# Shaping a helical minibinder against a LysR family regulator

A histidine ends the chain of the target, a LysR family transcriptional regulator from Mailhella (possibly a single domain of it). This residue belongs to a binding site formed from helices, loops and strands, here faced by an 89-residue minibinder.

Target sequence: MKIPVKVRYRLWLECENEYVFGNGVAALLLGVEELGSLKKAAESLDMPYRGAWGRIHKAEKALGIALLDRPSDRQKGVTLTEDGRRLLEFFQRVDGQCGDHLARCLEEENPEYFEIDGIGH

Starting binder: MSELDKQKKEIYKLIKKLQRKIRKYKRKVKKGKASEKDKEKLEKLEKIYKKAKIYYLVIRYRIENGMHSSNDGKKLKEIKKEFEEVINE

In silico complex, binder last:
């Protein structure tokens, strides 16, 4: 009889030992780019809208770059800066590779004392 | 398996299906063999893919923070339905 285990991982970015960018911030930025709304992205995370802005500003301050372009021409609302888009794409690319590699590793495992629960993630 | 873990597994599988289908249609477009309907399907699939990526990040964020499911899987079912509708056209 084997012990069931779940294997998880998390990727985050730090700047000068400060946590600045992980799944939460990535979801907020992707929500702005793809859903057209930071508010909708925040709602999906059960996060107050002001809290979402707080997380973005904290990341921007630690990174020394702007991630969102705020005032624009009013009617369009918030958009990603080019730096924000590049950082989001970098994070998603590396994170996707990590997840895919972990799934492959786990498919090849047959540990004697553990049963891997939920292969791939 | 928790509800969030079930949804995470399902959305990951859907993302892989979307990636394969998008790659197929992109190759047809690159070779000049894509019909106008093929191009419409590609556009729809890319929109669904982006929704799926957002949902996948949301689920993982919730798991990291010990949260419960935000909508009991309703959003996941909607995304899966959109995918099936495009594929079966």
């Amino acid at each position: 009889m084997k012990i069931p285990v779940k294997v998880r991982y998390r990727l985050w970015l730090e700047c000068e030992n400060e946590y600045v960018f992980g799944n939460g911030v990535a979801a907020l930025l992707l929500g702005v780019e793809e859903l057209g709304s930071l508010k909708k992205a925040a709602e999906s995370l059960d996060m107050p809208y002001r809290g979402a802005w707080g997380r973005i500003h904290k990341a921007e301050k630690a990174l020394g770059i702007a991630l969102l372009d705020r005032p624009s021409d009013r009617q369009k609302g918030v958009t990603l800066t080019e730096d924000g888009r590049r950082l989001l794409e970098f994070f998603q690319r590396v994170d996707g590779q990590c997840g895919d590699h972990l799934a492959r590793c786990l498919e090849e495992e047959n540990p004697e004392y553990f049963e891997i629960d939920g292969i791939g993630h | 398996m928790s509800e969030l873990d079930k949804q995470k597994k399902e959305i990951y599988k859907l993302i892989k299906k979307l990636q394969r289908k998008i790659r197929k249609y992109k190759r047809k477009v690159k070779k000049g063999k894509a019909s106008e309907k093929d191009k419409e399907k590609l556009e729809k699939l890319e929109k669904i893919y982006k929704k799926a990526k957002i949902y996948y990040l949301v689920i993982r964020y919730r798991i990291e923070n010990g949260m419960h499911s935000s909508n009991d899987g309703k959003k996941l079912k909607e995304i899966k339905k959109e995918f099936e509708e495009v594929i079966n056209e």

All structures and binding effects were computed, not measured. Each round altered the baseline, the best design up to that point, and was compared with it.

## The surface around target Glu34 and the basic patch

Introducing K50L/E89Q raised the predicted affinity, and both replacements entered the baseline. Leu50, in the binder's second helix, lay against target Glu34 as the lysine had, while terminal position 89 made no lasting contact in either form. The contacts did not explain the gain.

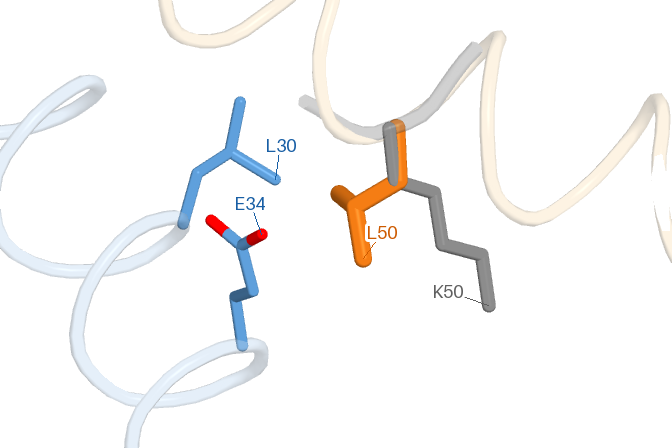
K50L beside target Leu30 and Glu34, with the old side chain gray, the new one orange and target residues blue. Throughout, dashed lines are the polar contacts of just the one model drawn; only those that persist from model to model count as bonds in the text.

D5S/K16R appeared to hurt modelled binding severely and was discarded. In the binder's first helix, Asp5 had formed salt bridges with target Lys6 and Arg8, and Lys16 with target Asp100. The variant could not be placed reliably. Serine cannot preserve a charge pair whereas arginine can, making D5S the likelier cause.

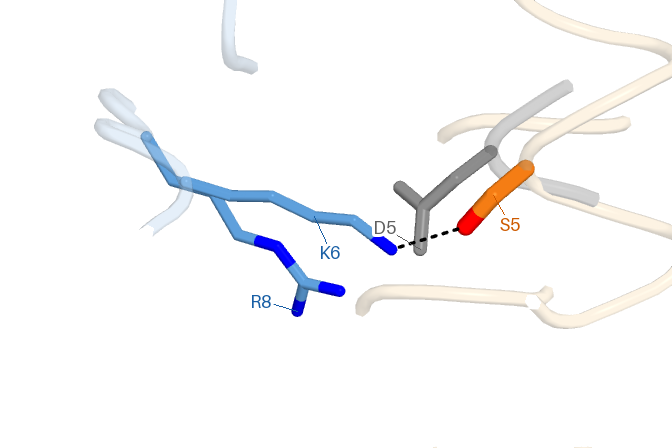
D5S near target Lys6 and Arg8.

K53Q/I54L probably bound more tightly, by prediction, and became the baseline. Binder Ile54 had met target Leu30 and Glu34; leucine also reached Ala27, Gly31 and Leu35. Position 53 only grazed the target before and after, so a fuller fit to this largely nonpolar surface was the plausible explanation.

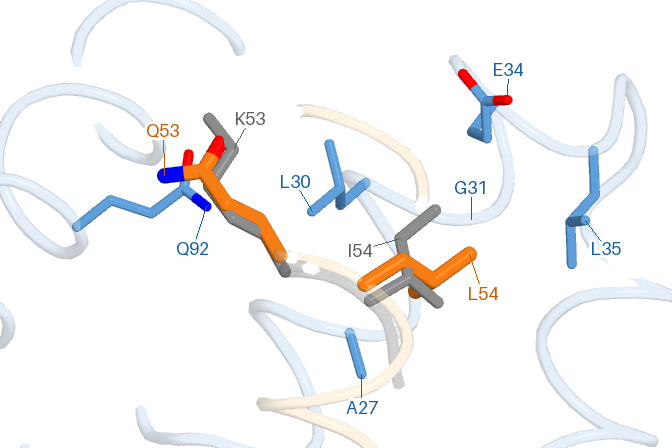
I54L and K53Q with target Ala27, Leu30, Gly31, Glu34, Leu35 and Gln92.

L54I/R60L was predicted to be strongly affinity-reducing and was dropped. It reversed the leucine replacement and removed binder Arg60, which had hydrogen-bonded to target Tyr9 and paired with Asp95. No dependable complex emerged. Since the starting design had accommodated Ile54, the combination may have been responsible.

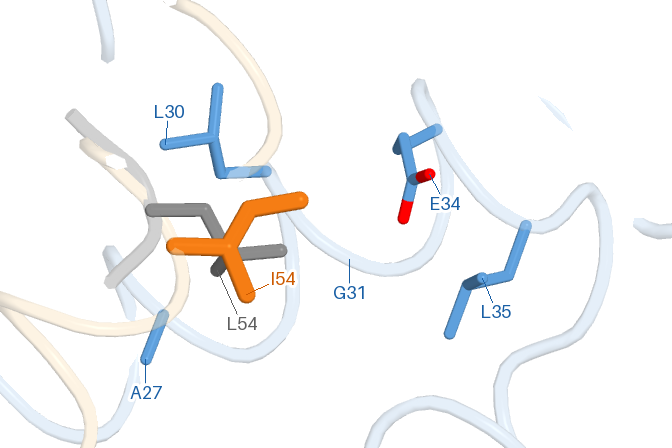
L54I against target Ala27, Leu30, Gly31, Glu34 and Leu35.

Introducing L54F/Y56W left the predicted affinity about the same, and the baseline stood. Binder Phe54 kept the leucine's partners and extended to target Ser44. Trp56 brushed target Asp95 and His121, where tyrosine had made no steady contact. The added bulk brought no evident net benefit.

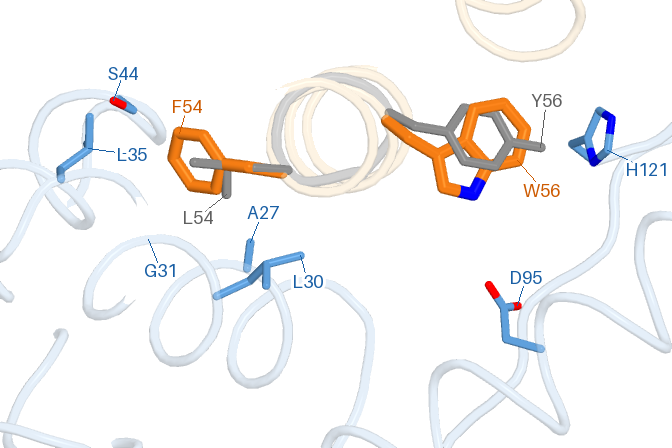
L54F and Y56W with target Ala27, Leu30, Ser44, Asp95 and His121.

## The end of the second helix and target Arg10

I63V/E64S seemed to hurt modelled binding and was not kept. Binder Val63 still rested against target Arg8. Ser64 stayed beside target Arg10 but lost the glutamate's hydrogen bond to Asn23, suggesting that serine was too short for this polar site.

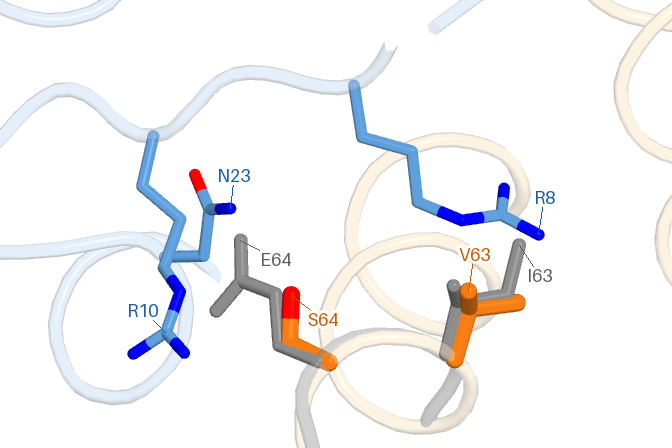
E64S and I63V near target Arg8, Arg10 and Asn23.

V58M/I63Y was predicted to bind more loosely and was set aside. The larger binder side chains kept the old partners, target Ser44 and Leu45 for position 58 and Arg8 for position 63. Binder Met67, however, parted from target Asp46, so the extra volume may have disturbed the adjoining loop.

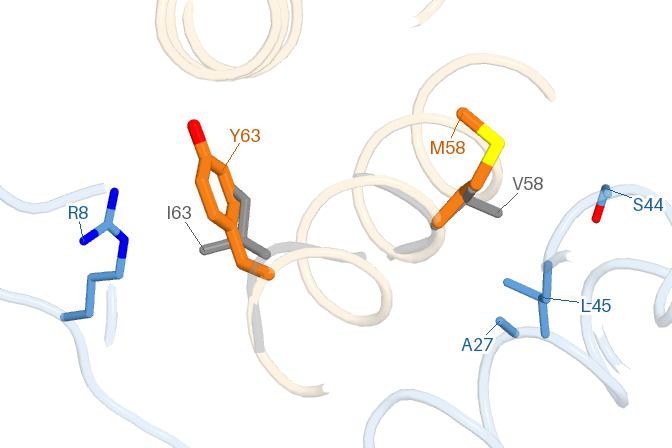
V58M and I63Y with target Arg8, Ser44 and Leu45.

Y12H/E64Y was computed to be affinity-reducing and was rejected. In the binder's first helix, His12 hydrogen-bonded to target His121 in place of the tyrosine's bond to Asp100. Tyr64 exchanged the bond to target Asn23 for one to the Tyr9 backbone. The new bonds apparently did not compensate for the old.

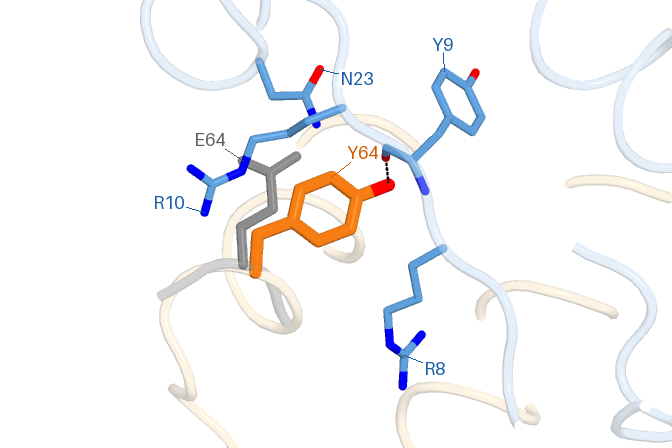
E64Y beside target Arg8, Tyr9, Arg10 and Asn23.

## The target's tail and central helices

Introducing K9I/R60L kept the predicted affinity roughly level, leaving the baseline unchanged. Binder Ile9 met target Ile119, where lysine had only skimmed His121. Leu60 gave up the arginine's bonds to target Tyr9 and Asp95 and settled against Asn23 and His121. Losing Arg60 was therefore tolerable in this setting.

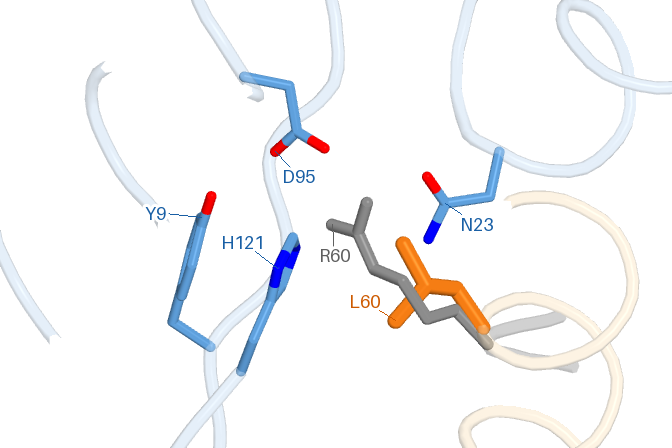
R60L among target Tyr9, Asn23, Asp95 and His121.

K8I/L54F seemed to help modelled binding, and both replacements were carried forward. Binder Lys8 had sat close to the like-charged target Arg8, whereas isoleucine made no persistent contact. Phe54 again reached target Ser44. As L54F had been neutral alongside Y56W, relief of charge repulsion may have contributed, although neither replacement was tested alone.

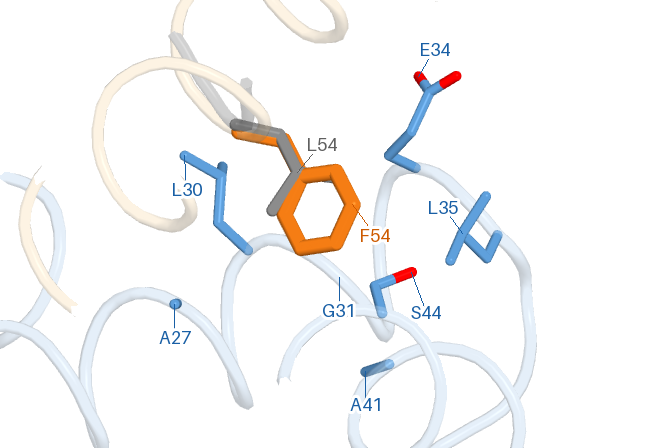
L54F with target Ala27, Leu30, Gly31, Glu34, Leu35 and Ser44.

L57Y/R60L/I79T was predicted to bind more tightly and became the baseline. Binder Leu57 had touched target Ala26 and Ala27; tyrosine also spanned Asn23, Leu30, Phe91 and Gln92, and hydrogen-bonded to Asp95. It may thus have taken over the acidic partner vacated by Arg60, as Leu60 lay against target Asn23 and His121. Binder Gln53 gained a hydrogen bond to target Gln92, while position 79, in the third helix, stayed out of steady contact.

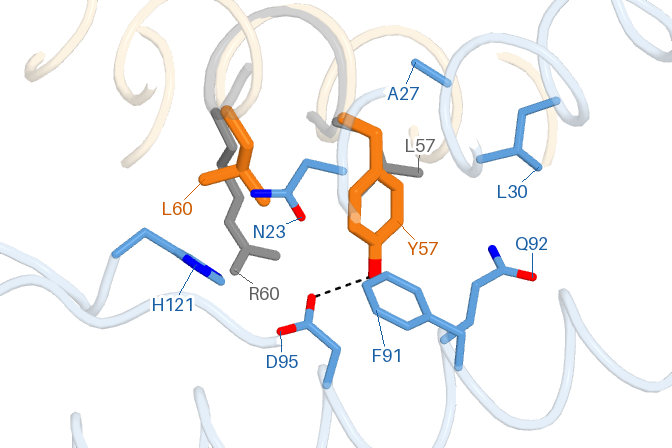
L57Y and R60L with target Asn23, Ala27, Leu30, Phe91, Gln92, Asp95 and His121.

## Around target Asn23, Asp100 and Arg10

L60N/E64L was affinity-reducing in the prediction and was not retained. Binder Asn60 only grazed target Asn23 and Gly120, losing the leucine's close fit. In this baseline Glu64 formed a salt bridge with target Arg10 as well as its bond to Asn23. Leu64 lost both, despite bonding to Arg10 through its backbone. Either replacement could have been costly.

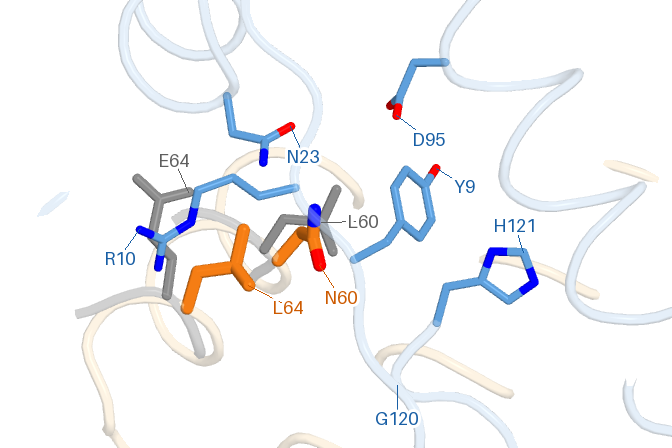
E64L and L60N near target Arg10, Asn23, Gly120 and His121.

Introducing Y12K/K51R left the expected affinity essentially unchanged, and neither was adopted. Binder Lys12 lost the tyrosine's bond to target Asp100 and merely skimmed the tail. Arg51 added a salt bridge to the lysine's existing contact with target Glu34, so a loss and a gain may have cancelled.

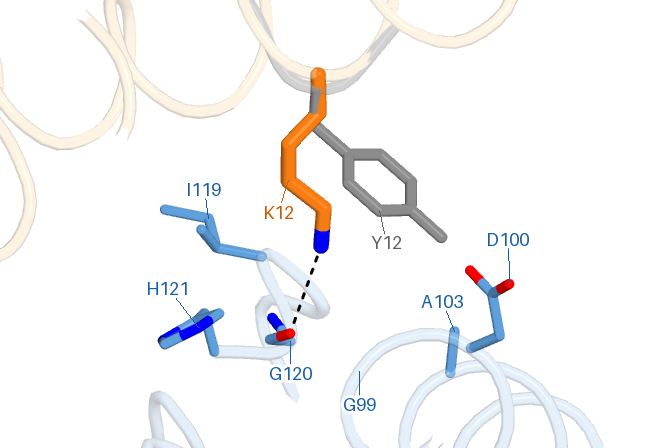
Y12K near target Asp100, Ile119, Gly120 and His121.

K16E/Y57S/E64N appeared to hurt modelled binding greatly and was discarded. Binder Glu16 could not sustain the lysine's salt bridge with target Asp100. Ser57 retained only target Ala27 from the tyrosine's broad footprint, and Asn64 lost the Arg10 salt bridge and the Asn23 bond. With separate regions disrupted together, the penalty could not be apportioned.

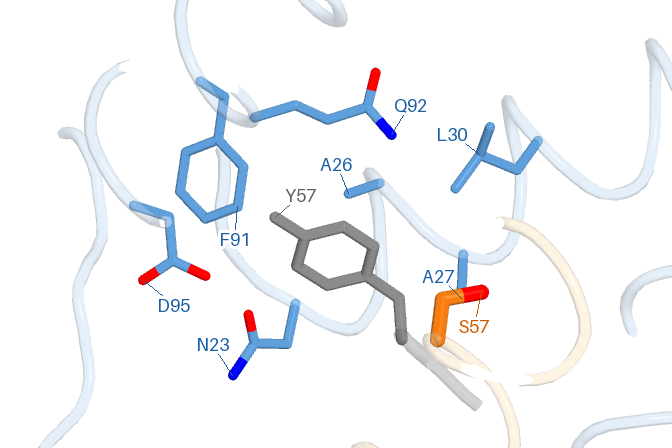
Y57S with target Asn23, Ala26, Ala27, Leu30, Phe91, Gln92 and Asp95.

Y12F/E64K was probably looser than the baseline, by prediction, and was dropped. Lacking a hydroxyl, binder Phe12 could not hydrogen-bond to target Asp100. Lys64 placed a positive charge beside target Arg10, presumably turning attraction into repulsion.

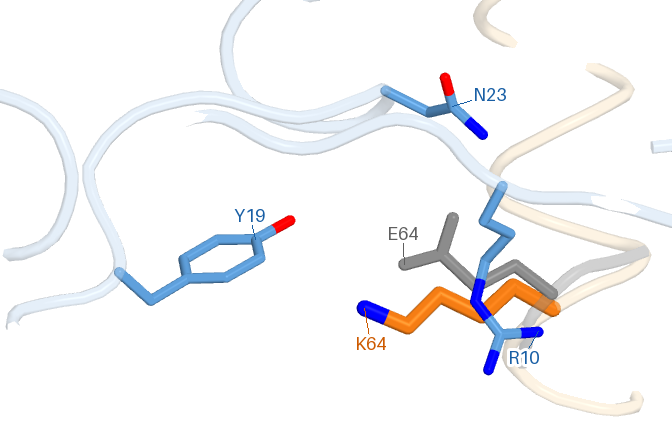
E64K beside target Arg10, Tyr19 and Asn23.

K51M/E64Q was computed to be affinity-reducing and was also rejected. Binder Met51 stayed against target Glu34 but lacked the lysine's complementary charge. Gln64 preserved the hydrogen bond to target Asn23 without the Arg10 salt bridge. Charge, and not hydrogen bonding alone, therefore seemed to matter at one or both positions.

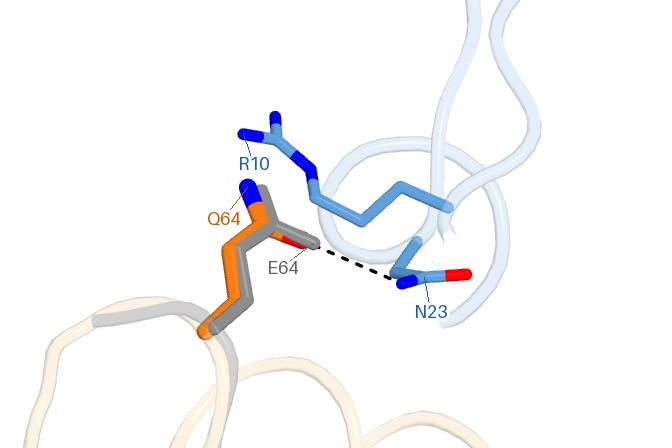
E64Q with target Arg10 and Asn23.

## What the target favors

The best design came from the eleventh round and carried K8I/K50L/K53Q/I54F/L57Y/R60L/I79T/E89Q relative to the start. It was predicted to bind far better than the starting design, through a confidently modelled interface.

Final binder: MSELDKQIKEIYKLIKKLQRKIRKYKRKVKKGKASEKDKEKLEKLEKIYLKAQFYYYVILYRIENGMHSSNDGKKLKETKKEFEEVINQ

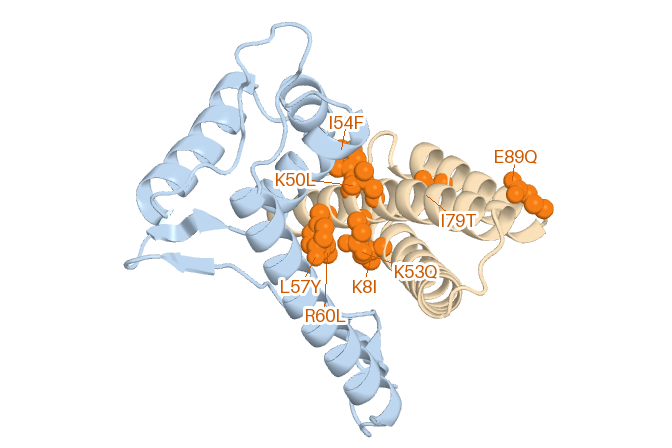
The whole final complex, with the target pale blue, the binder pale orange and side chains that differ from the start as orange spheres.

The predictions favored large side chains along the binder's second helix: phenylalanine or leucine at 54 over target Leu30 and Gly31, and tyrosine at 57 reaching Asp95, accompanied by leucine at 60. Binder Tyr61, hydrogen-bonded to target Arg55, also belonged to this core but was never varied.

Around the core, they favored complementary charges: binder Asp5 facing target Lys6 and Arg8, Lys16 facing Asp100, and a basic residue at 51 near Glu34. Glutamate at 64, between target Arg10 and Asn23, was the most consistent preference, since every design that replaced it was predicted to bind less well.

Because replacements always came in groups, these preferences remain inferences. On that basis, the predictions argued against positive charge near target Arg8 or Arg10, a small side chain at binder position 57, extra bulk at 58 and 63 together, and giving up the bond from binder Tyr12 to target Asp100 without compensation elsewhere.